# Fitting a minibinder to a bacterial DUF3885 protein

A phenylalanine sits on a strand of this bacterial DUF3885 domain-containing protein, offering its ring to a 65-residue minibinder. The rest of the site includes strand backbone, two patches built around prolines, and an arginine on the N-terminal helix.

Target sequence: MKEDRQRWQKFYGSAPPVAHLLRNEIPDRWLRIHSLAETKRYPQTLDEYSILLSRHNTVATEVLGVQTRCKLFVSQYGEHPQSGIDTQDVPQLEDLTFTFFNSLVDPTEPEKRIMNIWCAPVLWSSGQFDNLIKAVADDNAPFILFASLLTGEVYHPYDGGADIFVTSSKRQSELKQQFWEWLSKSPSGL

Starting binder: MKRYPKLNVDADDYDPDDPDDPGEMYIQLPGGYEYVPDDPEAVLSDPEAFLEALDEAEEWAEENA

Modelled complex:
Amino acid sequence: MKEDRQRWQKFYGSAPPVAHLLRNEIPDRWLRIHSLAETKRYPQTLDEYSILLSRHNTVATEVLGVQTRCKLFVSQYGEHPQSGIDTQDVPQLEDLTFTFFNSLVDPTEPEKRIMNIWCAPVLWSSGQFDNLIKAVADDNAPFILFASLLTGEVYHPYDGGADIFVTSSKRQSELKQQFWEWLSKSPSGL
Amino acid sequence: MKRYPKLNVDADDYDPDDPDDPGEMYIQLPGGYEYVPDDPEAVLSDPEAFLEALDEAEEWAEENA
Repeated sequence: MKEDRQRWQKFYGSAPPVAHLLRNEIPDRWLRIHSLAETKRYPQTLDEYSILLSRHNTVATEVLGVQTRCKLFVSQYGEHPQSGIDTQDVPQLEDLTFTFFNSLVDPTEPEKRIMNIWCAPVLWSSGQFDNLIKAVADDNAPFILFASLLTGEVYHPYDGGADIFVTSSKRQSELKQQFWEWLSKSPSGL
Repeated sequence: MKRYPKLNVDADDYDPDDPDDPGEMYIQLPGGYEYVPDDPEAVLSDPEAFLEALDEAEEWAEENA
């Protein structure tokens, strides 16, 4: 685990592997795509789930690689540092081996809530995580984030789309150009 | 840039009384500084002790960094 913390810090310094904290710290290395057209957040049909999964798998494969060893980070609020990872009702996580990464106070919460971060090695492959991505899209999963510790690129699905973090503004611009159709129309990019 | 003091543990189960593998526990600060809390067992079991240890680490860093 110490080596994984050092590799993460090489790319992101003191910023933790938590998407809303990363987005606040490095907006010139961040982009967001939406899962569905017209800012629709939740899929309601099989075709909409198919569109969502296609967009998510396309973007995640571009940043993580075709069949690539990476890390899955899970963060949850807990009562204590190292409060156990809770995978109850998230069967998509039950087969993974999570190791404690670190604990911090989430500075974006008005109450000083303890956030625990867990890490598991995974192999990214298109389609492999469809059930987890669907759980995220349905607002039925904890905060999750996939990262390559070789390149420093990050894929974070949420219930409206995906956040992408990269290691240069040039790479950010290239991905915005490649995925322009899926970007938010809003000035903030949200 | 926000500072993110983080509690790190280098073993799965921190146990300072285990003579074979007690583990290491510390608060990591920006700039490569590491702060060891005075009462590590309290930090792991009492949320107020954890919050206080983070504040103490940040105060230490402001004075020594």

Nothing here has been assayed, and all structures and effects on binding are a model's predictions. Each step edits the template, meaning the best binder so far.

## The N-terminal loop and its neighbors

Step 1, K6I+M25F+D55R, is predicted to be strongly deleterious. In the template, binder K6 hydrogen-bonds to the backbone of target S14 and rests against target N102, while the other two residues make little or no contact. Isoleucine cannot supply that side-chain bond, but the variant has no reliable bound structure, so the cause stays open.

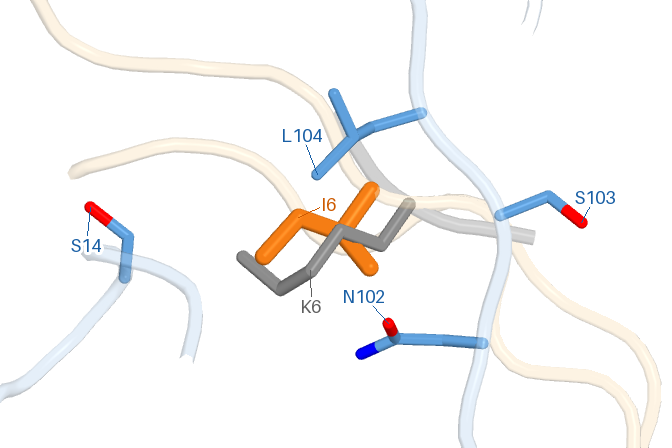
K6I, with the old side chain in gray, the new one in orange, and target S14, N102, S103 and L104 in blue. Throughout, dashed lines are the polar contacts of just the one model drawn; a bond that most other predictions lack is treated as absent in the text.

Step 2 makes K6N+Q28W+L44I+P47N, a much poorer predicted binder. Besides shortening residue 6, it replaces the binder glutamine that hydrogen-bonds to target Q9 and alters two helix residues lying lightly against target H80. The model cannot place this variant with confidence, and no single edit can be blamed.

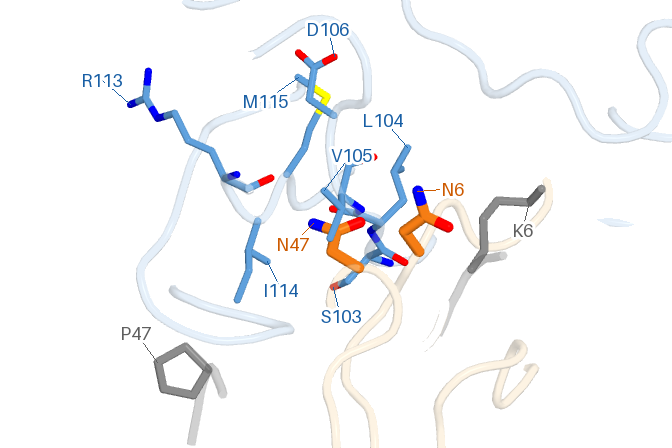
K6N and P47N overlaid on the template's pose, near target S103, L104, V105 and I114.

In step 3, P5S+N8E+Q28D+D55E is expected to hurt badly. Binder N8 and Q28 are amides that hydrogen-bond to target N102 and Q9, respectively. Their acidic replacements can accept hydrogen bonds but cannot donate them, which may matter, although the new complex is too uncertain to show it.

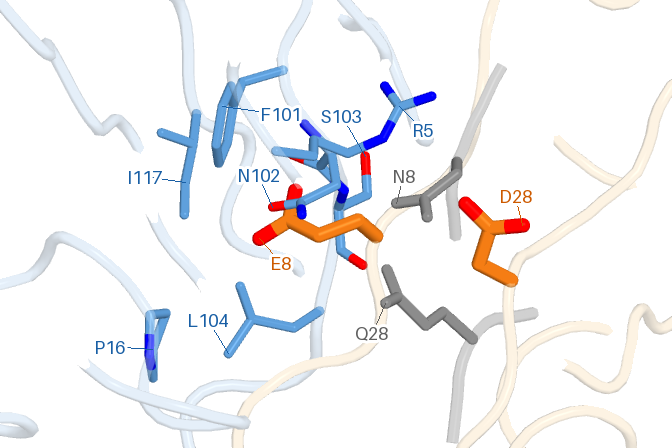
N8E and Q28D overlaid on the template's pose, near target R5, P16 and N102.

Step 4, Y4R+L7N+F50H, also gives a far poorer predicted binder. In the template, binder Y4 covers the target patch around P16 and L21, binder L7 touches target P81, and binder F50 nestles among target P81, S103, L104 and I114. All three become more polar, and no dependable pose emerges. Lost hydrophobic packing is a plausible reason.

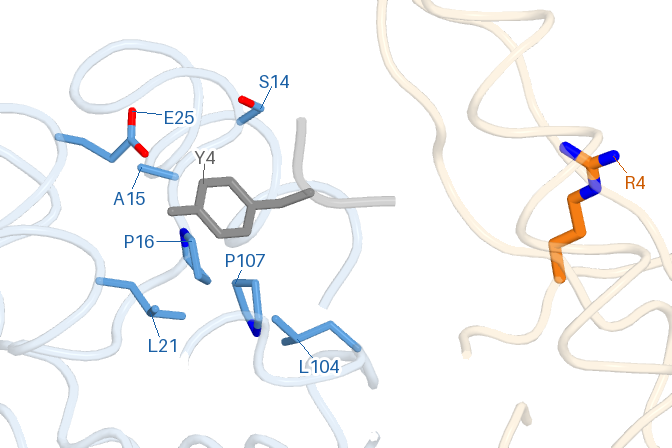
Y4R overlaid on the template's pose, near target P16, L21, E25 and P107.

Step 5 tries K6Y+E24K+Q28I+E62R and is predicted to be highly deleterious. The side chains bonding to target S14 and Q9 are again replaced, and two binder glutamates with no lasting target contact become positive. Without a trustworthy pose, the effects of bonding and charge cannot be separated. The starting design remains the template.

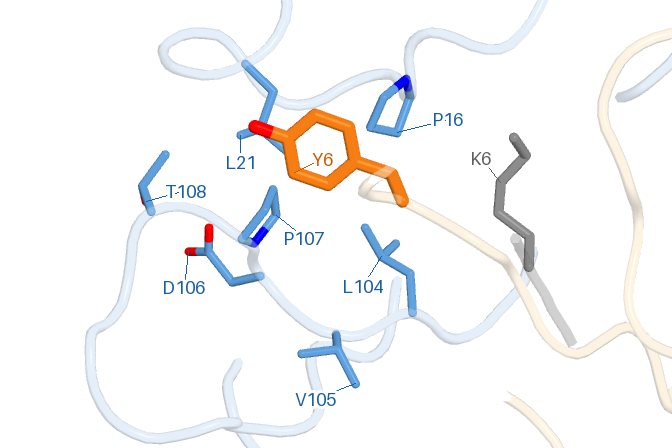
K6Y overlaid on the template's pose, near target P16, L21, L104 and P107.

## The first strand and the target's arginine

Step 6 is the single edit D10A, and it is predicted to be strongly beneficial. The aspartate on the binder's first strand forms a salt bridge with target R5, whereas alanine simply rests against that arginine. The binder also shifts: its K6 gains a salt bridge with target E25, its N8 bonds to the backbone of target S14, and its Y4 leaves target S14, A15 and P16.

An exposed salt bridge often contributes little, because both charges are already well hydrated when apart. Here a small neutral side chain may let the strand settle more comfortably. D10A is carried forward.

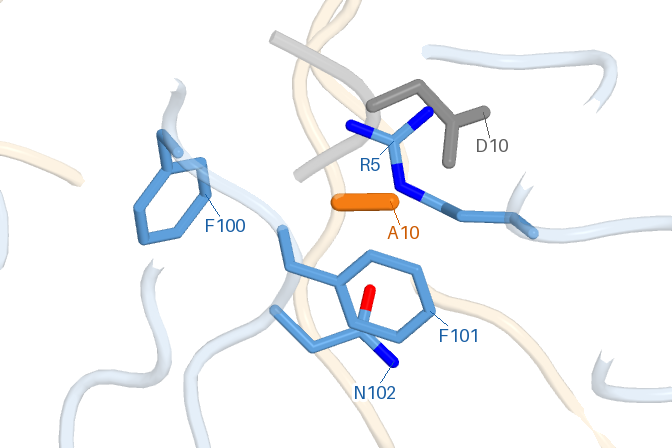
D10A, with the old binder overlaid on the new pose, beside target R5, F100, F101 and N102.

## Where strand and helices meet the target

Step 7, D12G+S45A+P47D, is expected to hurt considerably. In the shifted template, binder D12 holds the salt bridge to target R5 and also contacts target K2. Binder S45 lies against target Q82, and binder P47 against target E79. Glycine cannot form the bridge, and an aspartate at 47 could repel the target glutamate, but the variant's placement is too uncertain to confirm either effect.

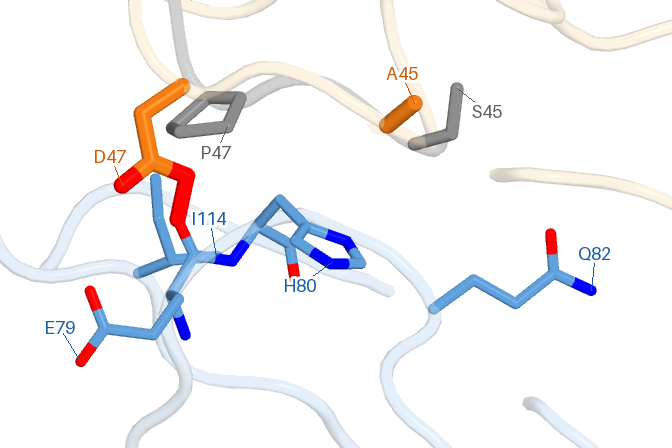
P47D and S45A beside target E79, H80, Q82 and I114.

Step 8 makes only L44Y and yields a much poorer predicted binder. The leucine touches target P81 while its backbone hydrogen-bonds to that of target Q82. With tyrosine, the model finds no convincing arrangement. A rigid, bulky ring with a polar tip may not fit where the two backbones come so close.

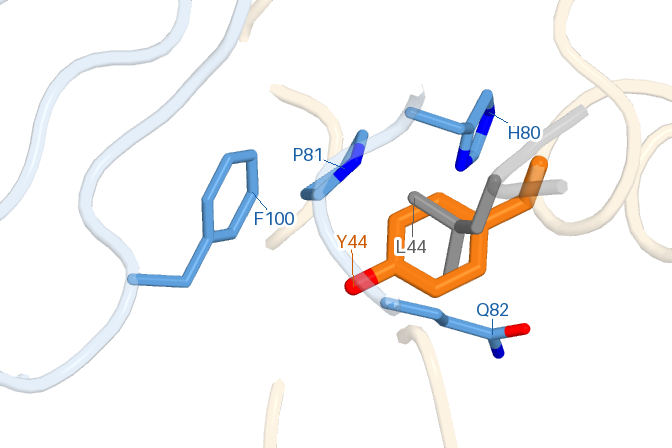
L44Y beside target H80, P81, Q82 and F100.

In step 9, V9A+A11Q+L51V is predicted to be very deleterious. Binder V9 pairs backbone to backbone with target S103, binder A11 sits against target F100, and binder L51 meets target K112. Alanine favors strands less than valine does, and glutamine might crowd the target's ring. Both ideas are inferences, since the new contacts are unresolved.

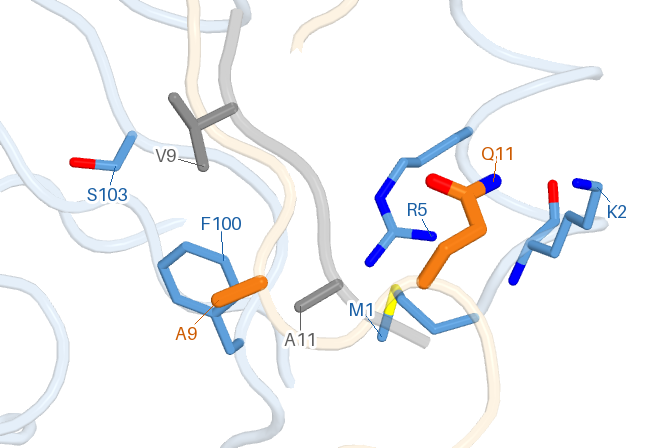
V9A and A11Q overlaid on the template's pose, near target R5, F100 and S103.

Step 10 combines N8F+Y14F+L44M and gives a better predicted binder. Binder F8 stays against target N102 but loses the hydrogen bond to target S14. Binder F14 gives up tyrosine's bond to the backbone of target Q82 and now lies against target P81 and Q82 as well as F100. Binder M44 keeps leucine's contacts and also reaches target F100, perhaps because a flexible chain can fit where tyrosine's ring cannot.

Nearby, the backbones of binder D15, P16 and D18 gain hydrogen bonds to target Q82, though a few contacts elsewhere lapse. Closer packing in this region may explain the gain, but the credit belongs to the set, and all three edits enter the template.

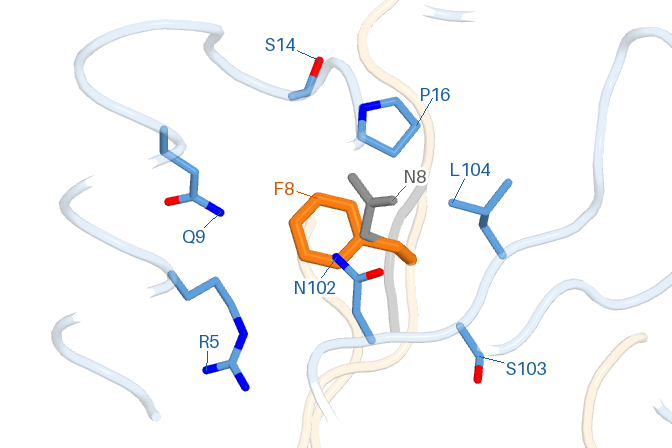
N8F beside target R5, Q9, S14, P16 and N102.

## The second strand and the flanks of the interface

Step 11, K6F+Y26F+D46E, is expected to hurt severely. Binder K6 only grazes target S14 and E25 in this template, while phenylalanine lies against target S14, A15 and P16. However, Y26F removes the hydroxyl that bonds to target R5, and residue 46 loses its faint touch on target H80. The pose moves, pulling binder F14 off target P81 and breaking the bonds from binder D15 and P16 to target Q82.

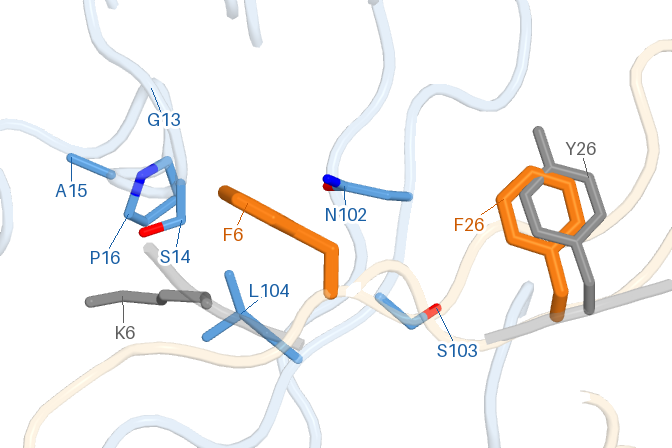
K6F and Y26F, with the old binder overlaid on the new pose, near target S14, A15, P16 and N102.

Step 12 isolates K6F, which is predicted to be strongly deleterious. The ring makes broad contact with target S14, A15, P16, L21, E25, L104 and P107. Across the interface, though, binder F14 loses its hold on target P81, Q82 and F100. In this template, filling one patch appears to come at the expense of the other.

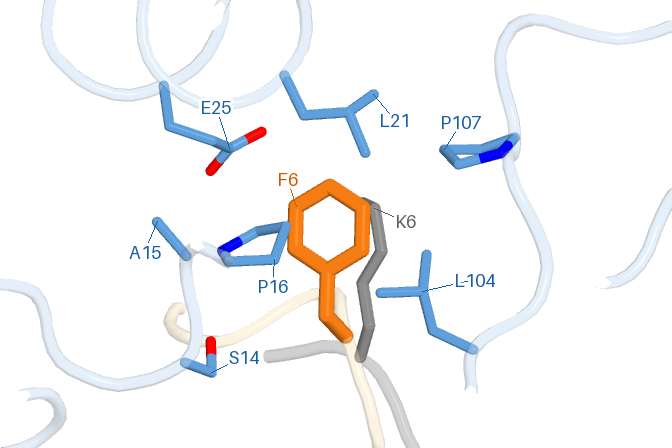
K6F among target S14, A15, P16, L21, E25, L104 and P107.

Step 13 makes A11Q+Q28H+M44Y, a far poorer predicted binder. Binder Q28 only brushes target Q9 at this stage, but binder A11 and M44 both touch target F100. The variant cannot be positioned reliably. Crowding around that ring would agree with steps 8 and 9, where M44Y's tyrosine and the same glutamine appear separately.

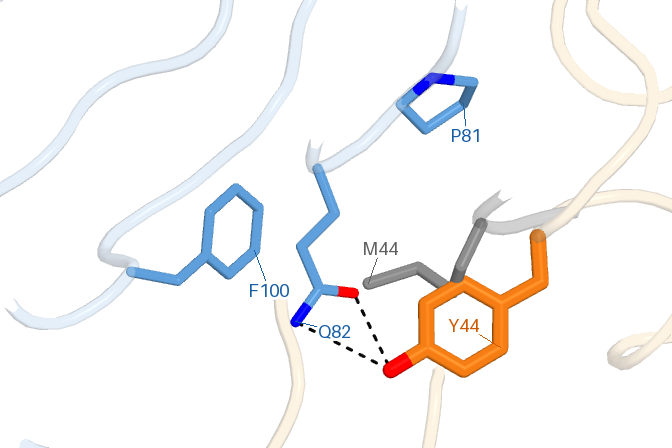
M44Y beside target P81, Q82 and F100.

In step 14, P5N+D17L+M44S is expected to hurt greatly. Binder P5 and D17 make little or no target contact, whereas binder M44 spans target P81 and F100. Serine is probably too short and polar to do the same. The loop edits could matter too, and there is no credible pose to settle the question.

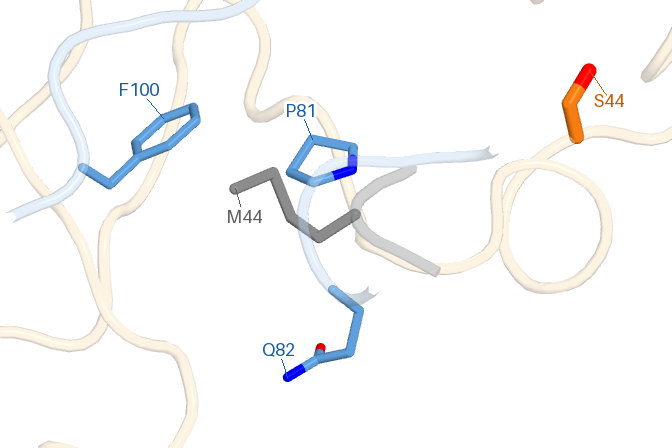
M44S overlaid on the template's pose, near target P81, Q82 and F100.

Step 15, K2L+K6F+F8N+Y26F, is predicted to be beneficial. Binder F6 replaces lysine's light touch with packing against target S14, A15, P16, L21, E25 and P107, and the restored binder N8 again bonds to the backbone of target S14. Binder residue 26 loses its hydrogen bond to target R5, and binder residue 2 has no stable contact before or after.

This time binder F14 keeps its contacts. Both earlier K6F variants have phenylalanine at position 8, so one reading is that a ring at 6 needs the smaller, hydrogen-bonding neighbor. No variant tests that pairing alone, and all four edits are kept.

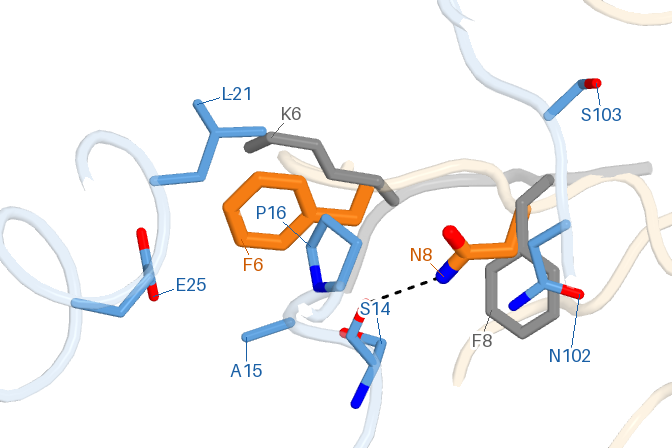
K6F and F8N beside target S14, A15, P16, L21, E25 and N102.

## The whole interface

The design from step 15 is the best overall and a far better predicted binder than the start, from which it differs by K2L+K6F+D10A+Y14F+Y26F+L44M.

Final binder: MLRYPFLNVAADDFDPDDPDDPGEMFIQLPGGYEYVPDDPEAVMSDPEAFLEALDEAEEWAEENA

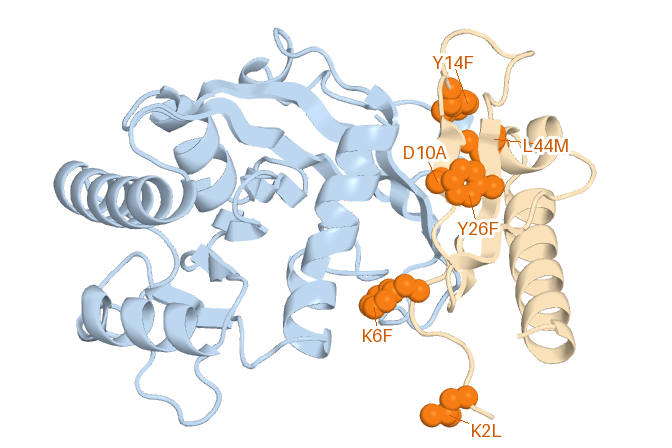
The final complex, with the target in pale blue, the binder in pale orange, and side chains that differ from the start as orange spheres.

## What this target wants

The predictions favor a binder that covers both proline patches at once. Around target P81 and F100, that means phenylalanine at binder 14 and flexible methionine at 44, with binder F50 bridging target P81 and I114. Around target P16 and L21, phenylalanine at binder 6 is favored only in the combination that includes asparagine at 8.

Between the patches, the favored binder strand has V9 paired with target S103, small alanines at 10 and 11, and D12 supplying the salt bridge to target R5. Alanine at 10 is the one predicted gain traced to a single edit. Backbone hydrogen bonds to target H80 and Q82 complete the interface.

The predictions argue against aspartate at binder 10, tyrosine at 44, and phenylalanines at both 6 and 8. With less certainty, because these edits come only in groups, they also disfavor glutamine at 11, glycine at 12, serine at 44 and histidine at 50.